# Fitting a nanobody to the pocket of a peptidylprolyl isomerase

An oily pocket with a partly polar rim poses a double chemical problem. A binder must match the shape of the aromatic and aliphatic lining while accommodating the charged side chains and exposed backbone around it. Here the pocket belongs to a peptidylprolyl isomerase, and the binder is a nanobody (VHH). All structures and binding outcomes below are computed predictions from a model's assessment of the interface, not measurements.

Target sequence: MSAPATTQIEILQEGSGARPNVGDLVTIHYTGTLENGKKFDSSRDRGKPFQCTIGVGQVIKGWDTAIPQLTVGSRSKLTIPGHEAYGPRGFPGLIPPNATLIFDVELLGVN

Starting nanobody: QVQLVETGGGLVQPGGSLRLSCTASGFTLSNWDMNWVRQAPGKGLEWLSGIFKLLMTEYYADSVKGRFTISRDNAKNTLYLQMNSLQPDDTAVYFCAKGVFAYYDGSGNDSGFDYWGQGTQVTVSS

Computed backbone of the complex, before any changes:
Amino acid sequence: MSAPATTQIEILQEGSGARPNVGDLVTIHYTGTLENGKKFDSSRDRGKPFQCTIGVGQVIKGWDTAIPQLTVGSRSKLTIPGHEAYGPRGFPGLIPPNATLIFDVELLGVN
Amino acid sequence: QVQLVETGGGLVQPGGSLRLSCTASGFTLSNWDMNWVRQAPGKGLEWLSGIFKLLMTEYYADSVKGRFTISRDNAKNTLYLQMNSLQPDDTAVYFCAKGVFAYYDGSGNDSGFDYWGQGTQVTVSS
Repeated sequence: MSAPATTQIEILQEGSGARPNVGDLVTIHYTGTLENGKKFDSSRDRGKPFQCTIGVGQVIKGWDTAIPQLTVGSRSKLTIPGHEAYGPRGFPGLIPPNATLIFDVELLGVN
Repeated sequence: QVQLVETGGGLVQPGGSLRLSCTASGFTLSNWDMNWVRQAPGKGLEWLSGIFKLLMTEYYADSVKGRFTISRDNAKNTLYLQMNSLQPDDTAVYFCAKGVFAYYDGSGNDSGFDYWGQGTQVTVSS
């Protein structure tokens, strides 16, 4: 499968709440996999939602651009090309160079 | 404003150990990706280690894996680098850096890190 030029969003379930603004605190459950289906990280496995300030460089670019487009309560599949994720360096042993990453994201809350 | 201050450098003999500290002010250190990098004389920047928010893990360059340990003390808003088994080629100015690891491309002059400390000199010499 070829990598997309930019992060792609597939809405799996629409939410009914607000969308985050840049600088908002977001609360998210996610599962990240490589294109071959191998899981590399999941907040669901830890049993605790992940929190960050969105749009300010606390997380990878693909999240910063995609998460503000989601509504609270939504579940989405994000397909993030390597240059909006971990780039040519990757994380050797975990994420290959220039890997496209797939995230299943539930936006649980804003602020 | 945002400030990072590295301490703990010095002169050490080969095989020795040092612990570097990086105290942050103006932001809560545990909310951000934090990294250690170094610059040896006449060379570009070399990324060494980071603590990452999204992956919630520590990661190390191959050149220091097994010898260096990154950690933090959230109550003191301080990042640490424990350096063991030091050798002469570890001689460098060591910096802590705030910013997303994914933006760092290894170019030396064009890092993706937002803020840097002043650096602390480590010299390993017999």

Residues are numbered sequentially along each chain, not by an antibody scheme. The nanobody reaches the target with its variable loops, CDR1, CDR2 and CDR3. Each variant is built on the best design so far and compared with it.

## The CDR2 edge and neighboring CDR1

The first variant is K53→V/L55→W, both in CDR2. K53 lies against the target's F50 and C52 and hydrogen-bonds to the backbone of its Q51, while L55 touches target F40, D41, Y86 and F91. The calculation disfavors the pair. No reliable pose emerges, so the new contacts are unknown. Valine may be too short or tryptophan too bulky, but their effects cannot be separated.

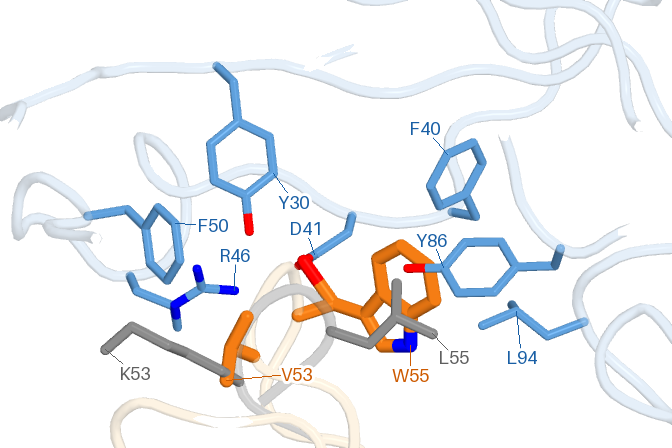
K53→V/L55→W near target F40, D41, F50 and Y86, with old side chains in gray, new ones in orange and target residues in blue. Only one of the repeated predictions is pictured each time, with dashes for its possible hydrogen bonds; the text goes by what most predictions agree on, which may be fewer bonds.

K53→N changes only the lysine that rests on the target strand from F50 to C52. This variant is disfavored too, and the model cannot place it with confidence. Lysine carries its charge at the end of a long hydrocarbon stem, so the short, neutral asparagine plausibly gives up useful reach, charge or both.

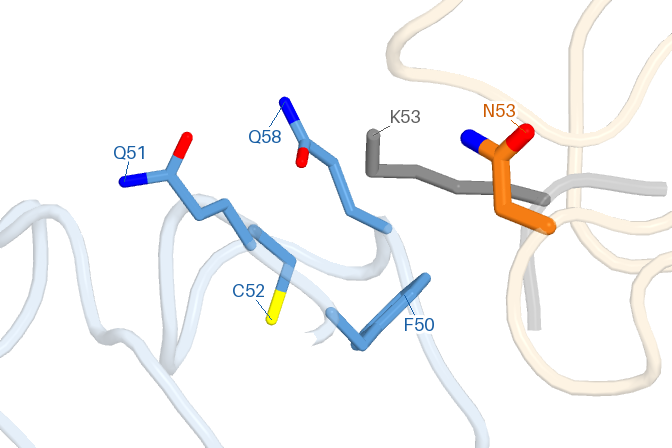
K53→N beside target F50, Q51, C52 and Q58.

In N31→Q/Y59→R, the CDR1 asparagine only grazes target Q58, whereas the CDR2 tyrosine packs against target F91 and P92 and hydrogen-bonds to the latter's backbone. The calculation is essentially indifferent, and the starting design stays. Q31 bonds through its backbone to target Q58, R59 keeps only the F91 contact, and binder T57 also meets F91. Gains and losses may cancel. Binder K53 loses its bond to target Q51 as well, suggesting that this bond is not the lysine's main contribution.

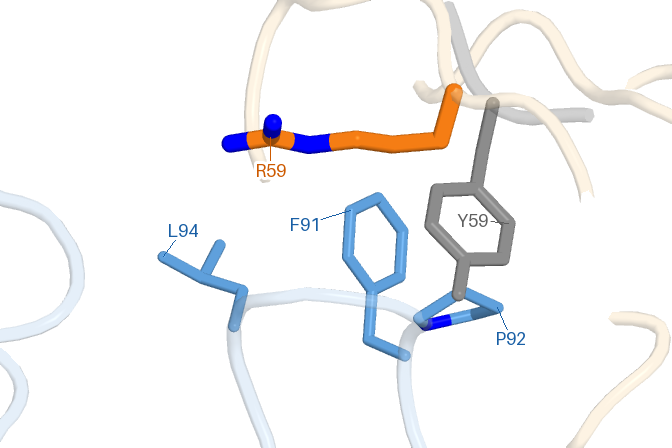
Y59→R beside target F91, P92 and L94.

W32→Y/K53→N pairs the asparagine at the target's F50–C52 strand with a smaller ring in CDR1, where W32 covers target G57 and Q58. The combination is disfavored and yields no dependable pose. Since K53→N is unfavorable alone, this says little about the tyrosine.

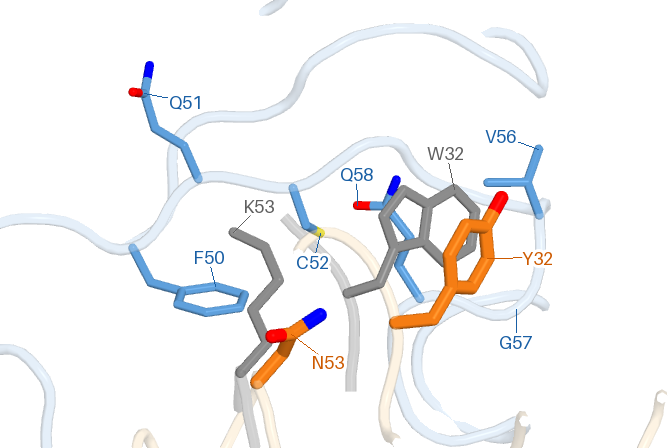
W32→Y/K53→N near target F50, C52, G57 and Q58.

## Along the target's H83–F91 loop

F101→G removes a CDR3 side chain that leans on target R89 and F91. The calculation strongly favors it, and G101 is carried forward in the best design so far. Glycine itself hardly reaches R89, but other binder residues adjust: F52 now packs against target R89, and V100 meets target Y86 and forms a backbone hydrogen bond to R89. Binder Y104 loses its R89 contact. Removing the ring, or freeing the backbone, probably lets these neighbors settle better. A residue can touch the target and still be in the way.

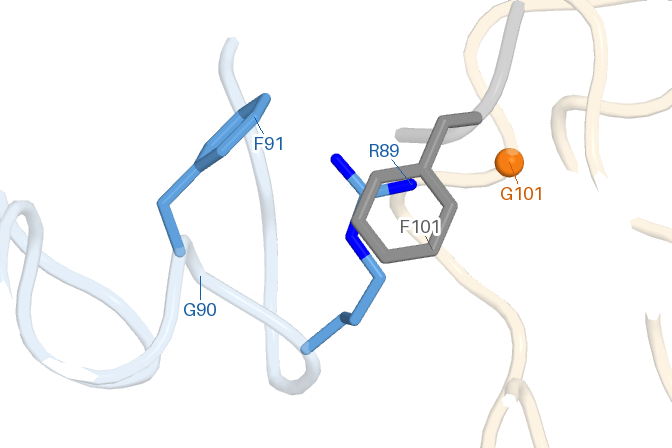
F101→G beside target R89, G90 and F91.

F52→E puts a carboxylate in place of the CDR2 ring that now rests on target R89 and F91. This variant is strongly disfavored, with no trustworthy pose. An acid beside an arginine might seem a natural match, but any attraction apparently fails to repay the lost aromatic packing and the cost of pulling a charge out of water.

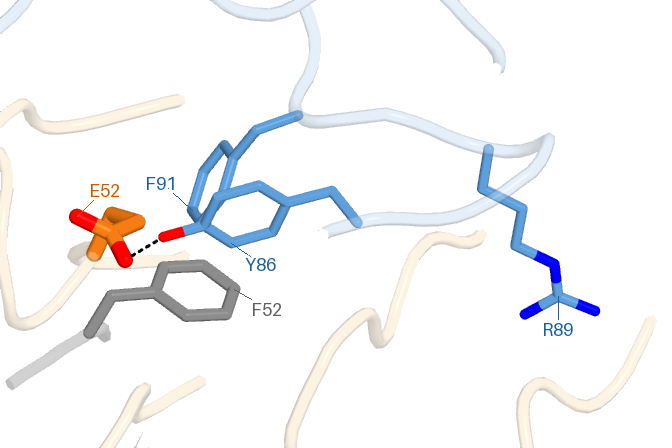
F52→E near target Y86, R89 and F91.

V100→G/Y103→L alters CDR3. Besides its backbone bond to target R89, V100 fits against target V59, I60 and Y86, while Y103 now lies on target H83 and hydrogen-bonds to its backbone. The calculation disfavors the pair by a wide margin and leaves the pose uncertain. Glycine would be expected to leave a hydrophobic patch uncovered, and leucine lacks tyrosine's hydroxyl, so either could contribute.

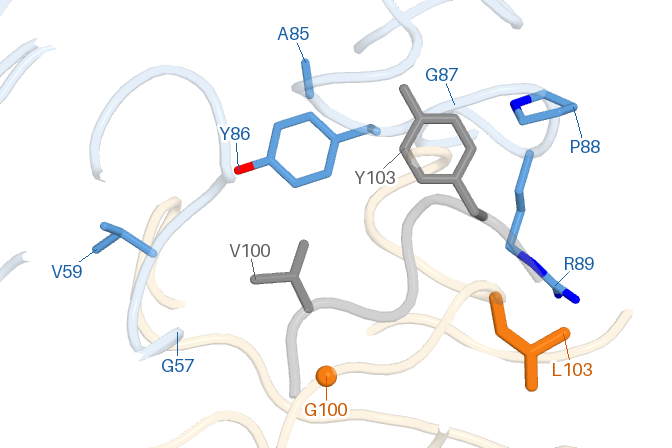
V100→G/Y103→L near target V59, Y86, P88 and R89.

## The pocket and its rim

N31→Q/K53→V replaces the asparagine that brushes target Q58 and the lysine that, in the best design so far, spans target F50, C52 and Q58. The result is strongly disfavored. Q31 remains a glancing contact, and V53 reaches only F50. Lost coverage at position 53 is the likelier cause, in line with K53→N, although the valine is not tested alone.

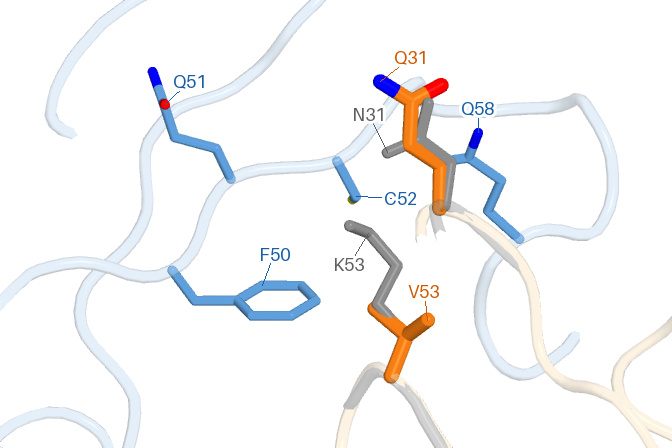
N31→Q/K53→V beside target F50, Q51, C52 and Q58.

W32→Q/Y59→L removes aromatic rings from separate parts of the rim: W32 lies across target V56, G57 and Q58, and Y59 against target F91 and L94. The calculation heavily disfavors this variant and finds no convincing placement for it. A flat indole suits the exposed backbone around a glycine, so its loss may matter, but the leucine could share the blame.

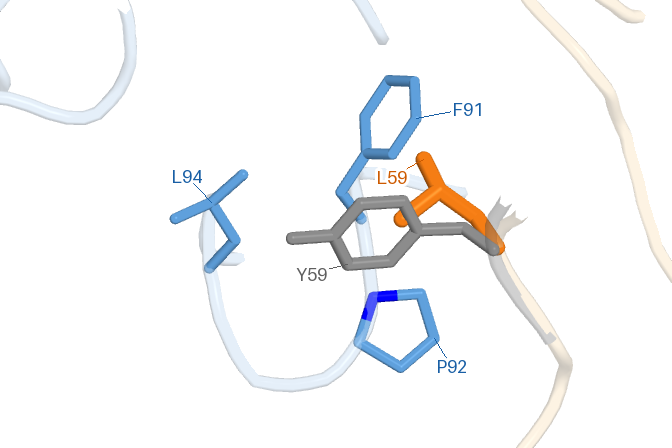
Y59→L near target F91, P92 and L94, with the variant laid onto the earlier design's pose.

N31→Q/F52→D changes the light contact with target Q58 together with the ring on target R89 and F91. This pair is disfavored. Q31 makes a backbone hydrogen bond to Q58, and D52 touches target Y86 and F91, hydrogen-bonding to the tyrosine. Binder L55 and T57 gain packing, and Y59 trades target L94 for a bond to R89, but binder V100 loses its hold on Y86 and R89. As with glutamate, an acid seems a poor exchange for the ring, even with new hydrogen bonds.

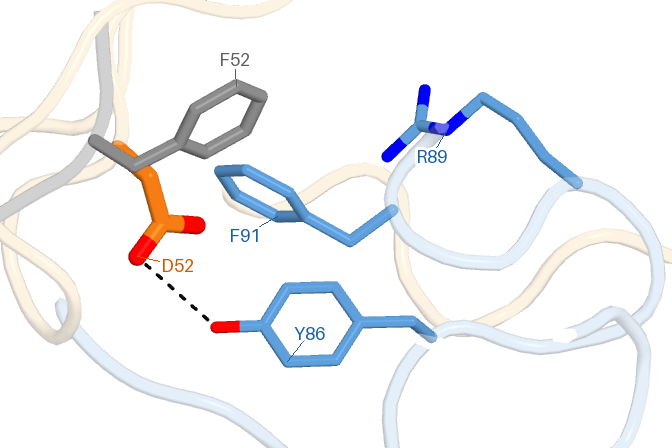
F52→D near target Y86, R89 and F91.

L54→F enlarges the residue inside the pocket, where leucine sits among target Y30, F50, I60 and W63 and hydrogen-bonds through its backbone to Y30. The substitution is strongly disfavored by the calculation. Phenylalanine keeps those contacts and adds target V59 and F103, while binder L55 gains target L94 and binder K53 loses target Q58. The contacts alone do not explain so large a penalty. The rigid ring may crowd the pocket and displace CDR2.

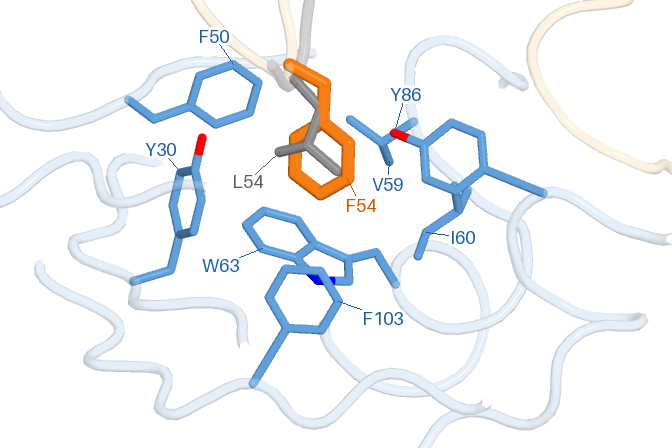
L54→F among target Y30, F50, V59, I60, W63 and F103.

In K53→L/A102→P, the lysine starts against target F50, C52 and Q58, and the CDR3 alanine against target Y86. The calculation disfavors the change. L53 retains only F50, and P102 merely skims the target from Y86 to R89. Leucine seems unable to match lysine's reach, and proline may constrain CDR3, but neither effect is isolated.

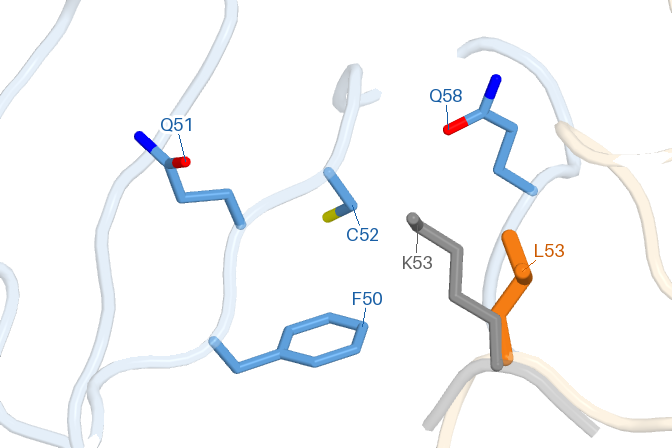
K53→L beside target F50, Q51, C52 and Q58.

W32→S/L55→V shrinks both the tryptophan over the target's V56–Q58 stretch and the leucine against its F40, D41 and F91. The variant is disfavored by a large margin, and its pose is unresolved. Lost nonpolar surface at either site, or both, is a reasonable inference.

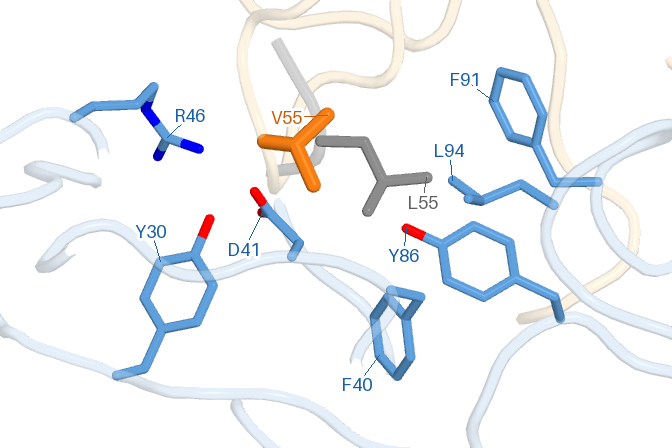
L55→V near target F40, D41, Y86 and F91.

N31→L swaps the polar side chain at the fringe of target Q58 for a nonpolar one of similar size. The calculation disfavors it. L31 still scarcely meets Q58, while binder K53 loses its contact with that residue and binder L55 gains target L94. The cost may be indirect, arising from a small shift in how the nanobody sits.

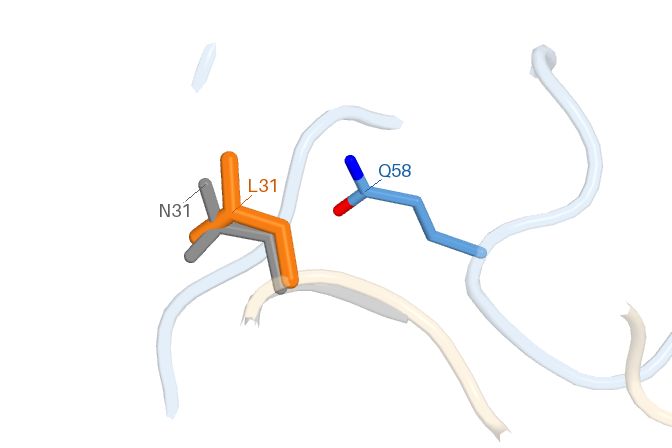
N31→L beside target Q58.

Y59→L, now on its own, replaces the tyrosine against target F91 and L94. It is disfavored, so the best design so far still carries only F101→G. Leucine keeps F91 but no longer reaches L94. Length or a polar tip may matter here more than aromaticity, since arginine is tolerated alongside N31→Q in the starting design.

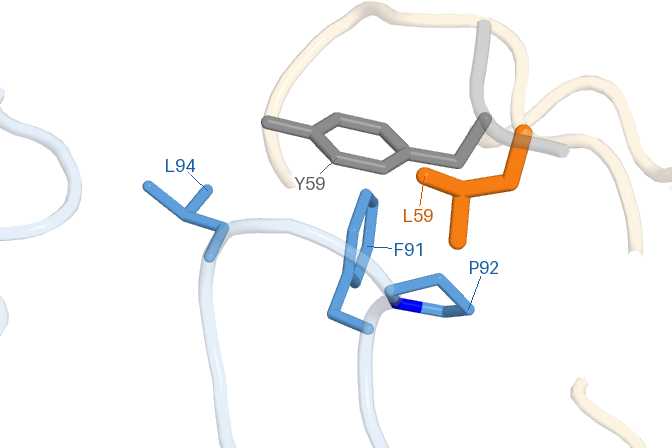
Y59→L beside target F91, P92 and L94.

## The CDR2 and CDR3 flanks

M56→Q/V100→I changes a methionine lying along target R46 and the valine on target V59, I60 and Y86. The calculation favors this variant, and both substitutions are carried forward. Q56 preserves the packing on R46 and adds a hydrogen bond, as suits an amide beside an arginine. I100 keeps the valine's contacts, including the backbone bond to target R89, and its extra carbon may fill the patch more snugly. The gain belongs to the pair.

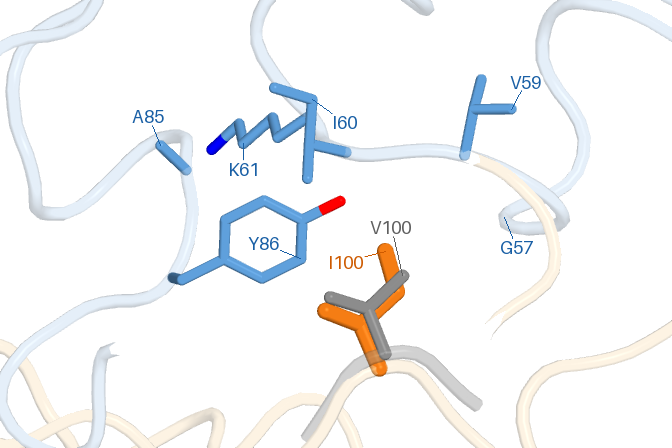
V100→I near target V59, I60 and Y86.

T57→I/Y103→Q replaces a threonine with no consistent target contact and a tyrosine that touches target H83 and P88, hydrogen-bonding to the H83 backbone. This pair is favored, and both substitutions are kept. I57 packs against target F91, while Q103 only brushes P88. Binder Y104 gains a backbone-to-backbone hydrogen bond with target R89, and binder Y59 loses target L94. The benefit could come from the new nonpolar contact, a resettled CDR3 or both.

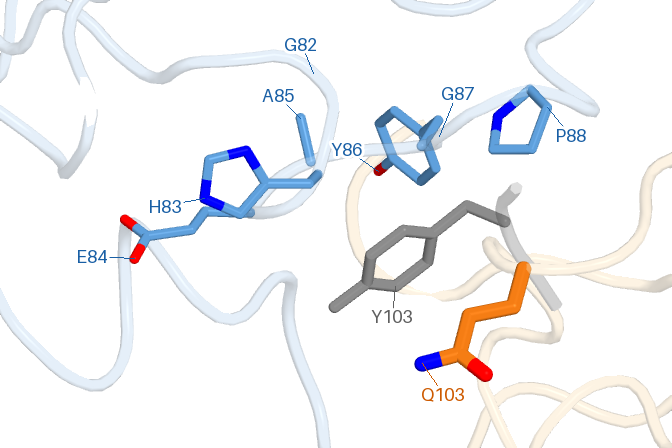
Y103→Q beside the target stretch from G82 to P88.

## The interface as a whole

The best design overall carries M56→Q/T57→I/V100→I/F101→G/Y103→Q. The calculation strongly favors it over the start, and its interface is predicted with confidence.

Final nanobody: QVQLVETGGGLVQPGGSLRLSCTASGFTLSNWDMNWVRQAPGKGLEWLSGIFKLLQIEYYADSVKGRFTISRDNAKNTLYLQMNSLQPDDTAVYFCAKGIGAQYDGSGNDSGFDYWGQGTQVTVSS

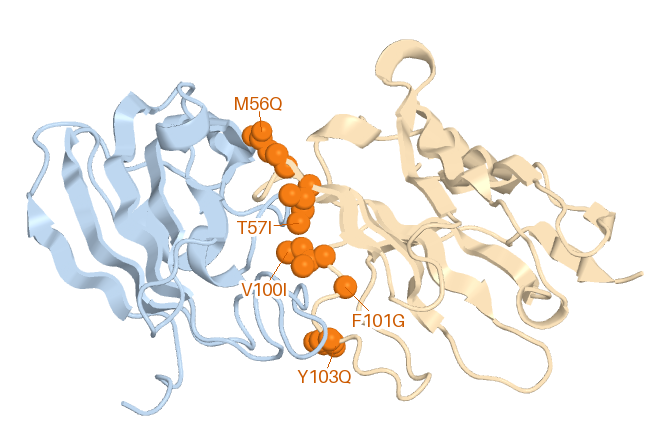
The whole final complex, with the target in pale blue, the binder in pale orange and side chains that differ from the start as orange spheres.

The predictions favor a binder with a closely fitted hydrophobic center. Binder L54 occupies the pocket lined by target Y30, F50, V59, I60 and W63, with binder L55 alongside and a branched aliphatic residue at position 100 covering target V59, I60 and Y86. Around that center, they favor a long lysine at 53, an aromatic ring at 52 against target R89 and F91, a long side chain such as tyrosine at 59, and glycine over phenylalanine at 101. Support for binder W32, L55, Q56, I57, I100 and Q103 comes only from paired substitutions and is less certain.

The changes to avoid, by the same predictions, are an acid at binder position 52, a shorter neutral residue at 53, phenylalanine at 54, and leucine at 31 or 59. Added contacts do not by themselves improve predicted binding. The calculation prefers a pocket filled without crowding, a covered target F91, and a CDR3 whose backbone can hydrogen-bond to target R89.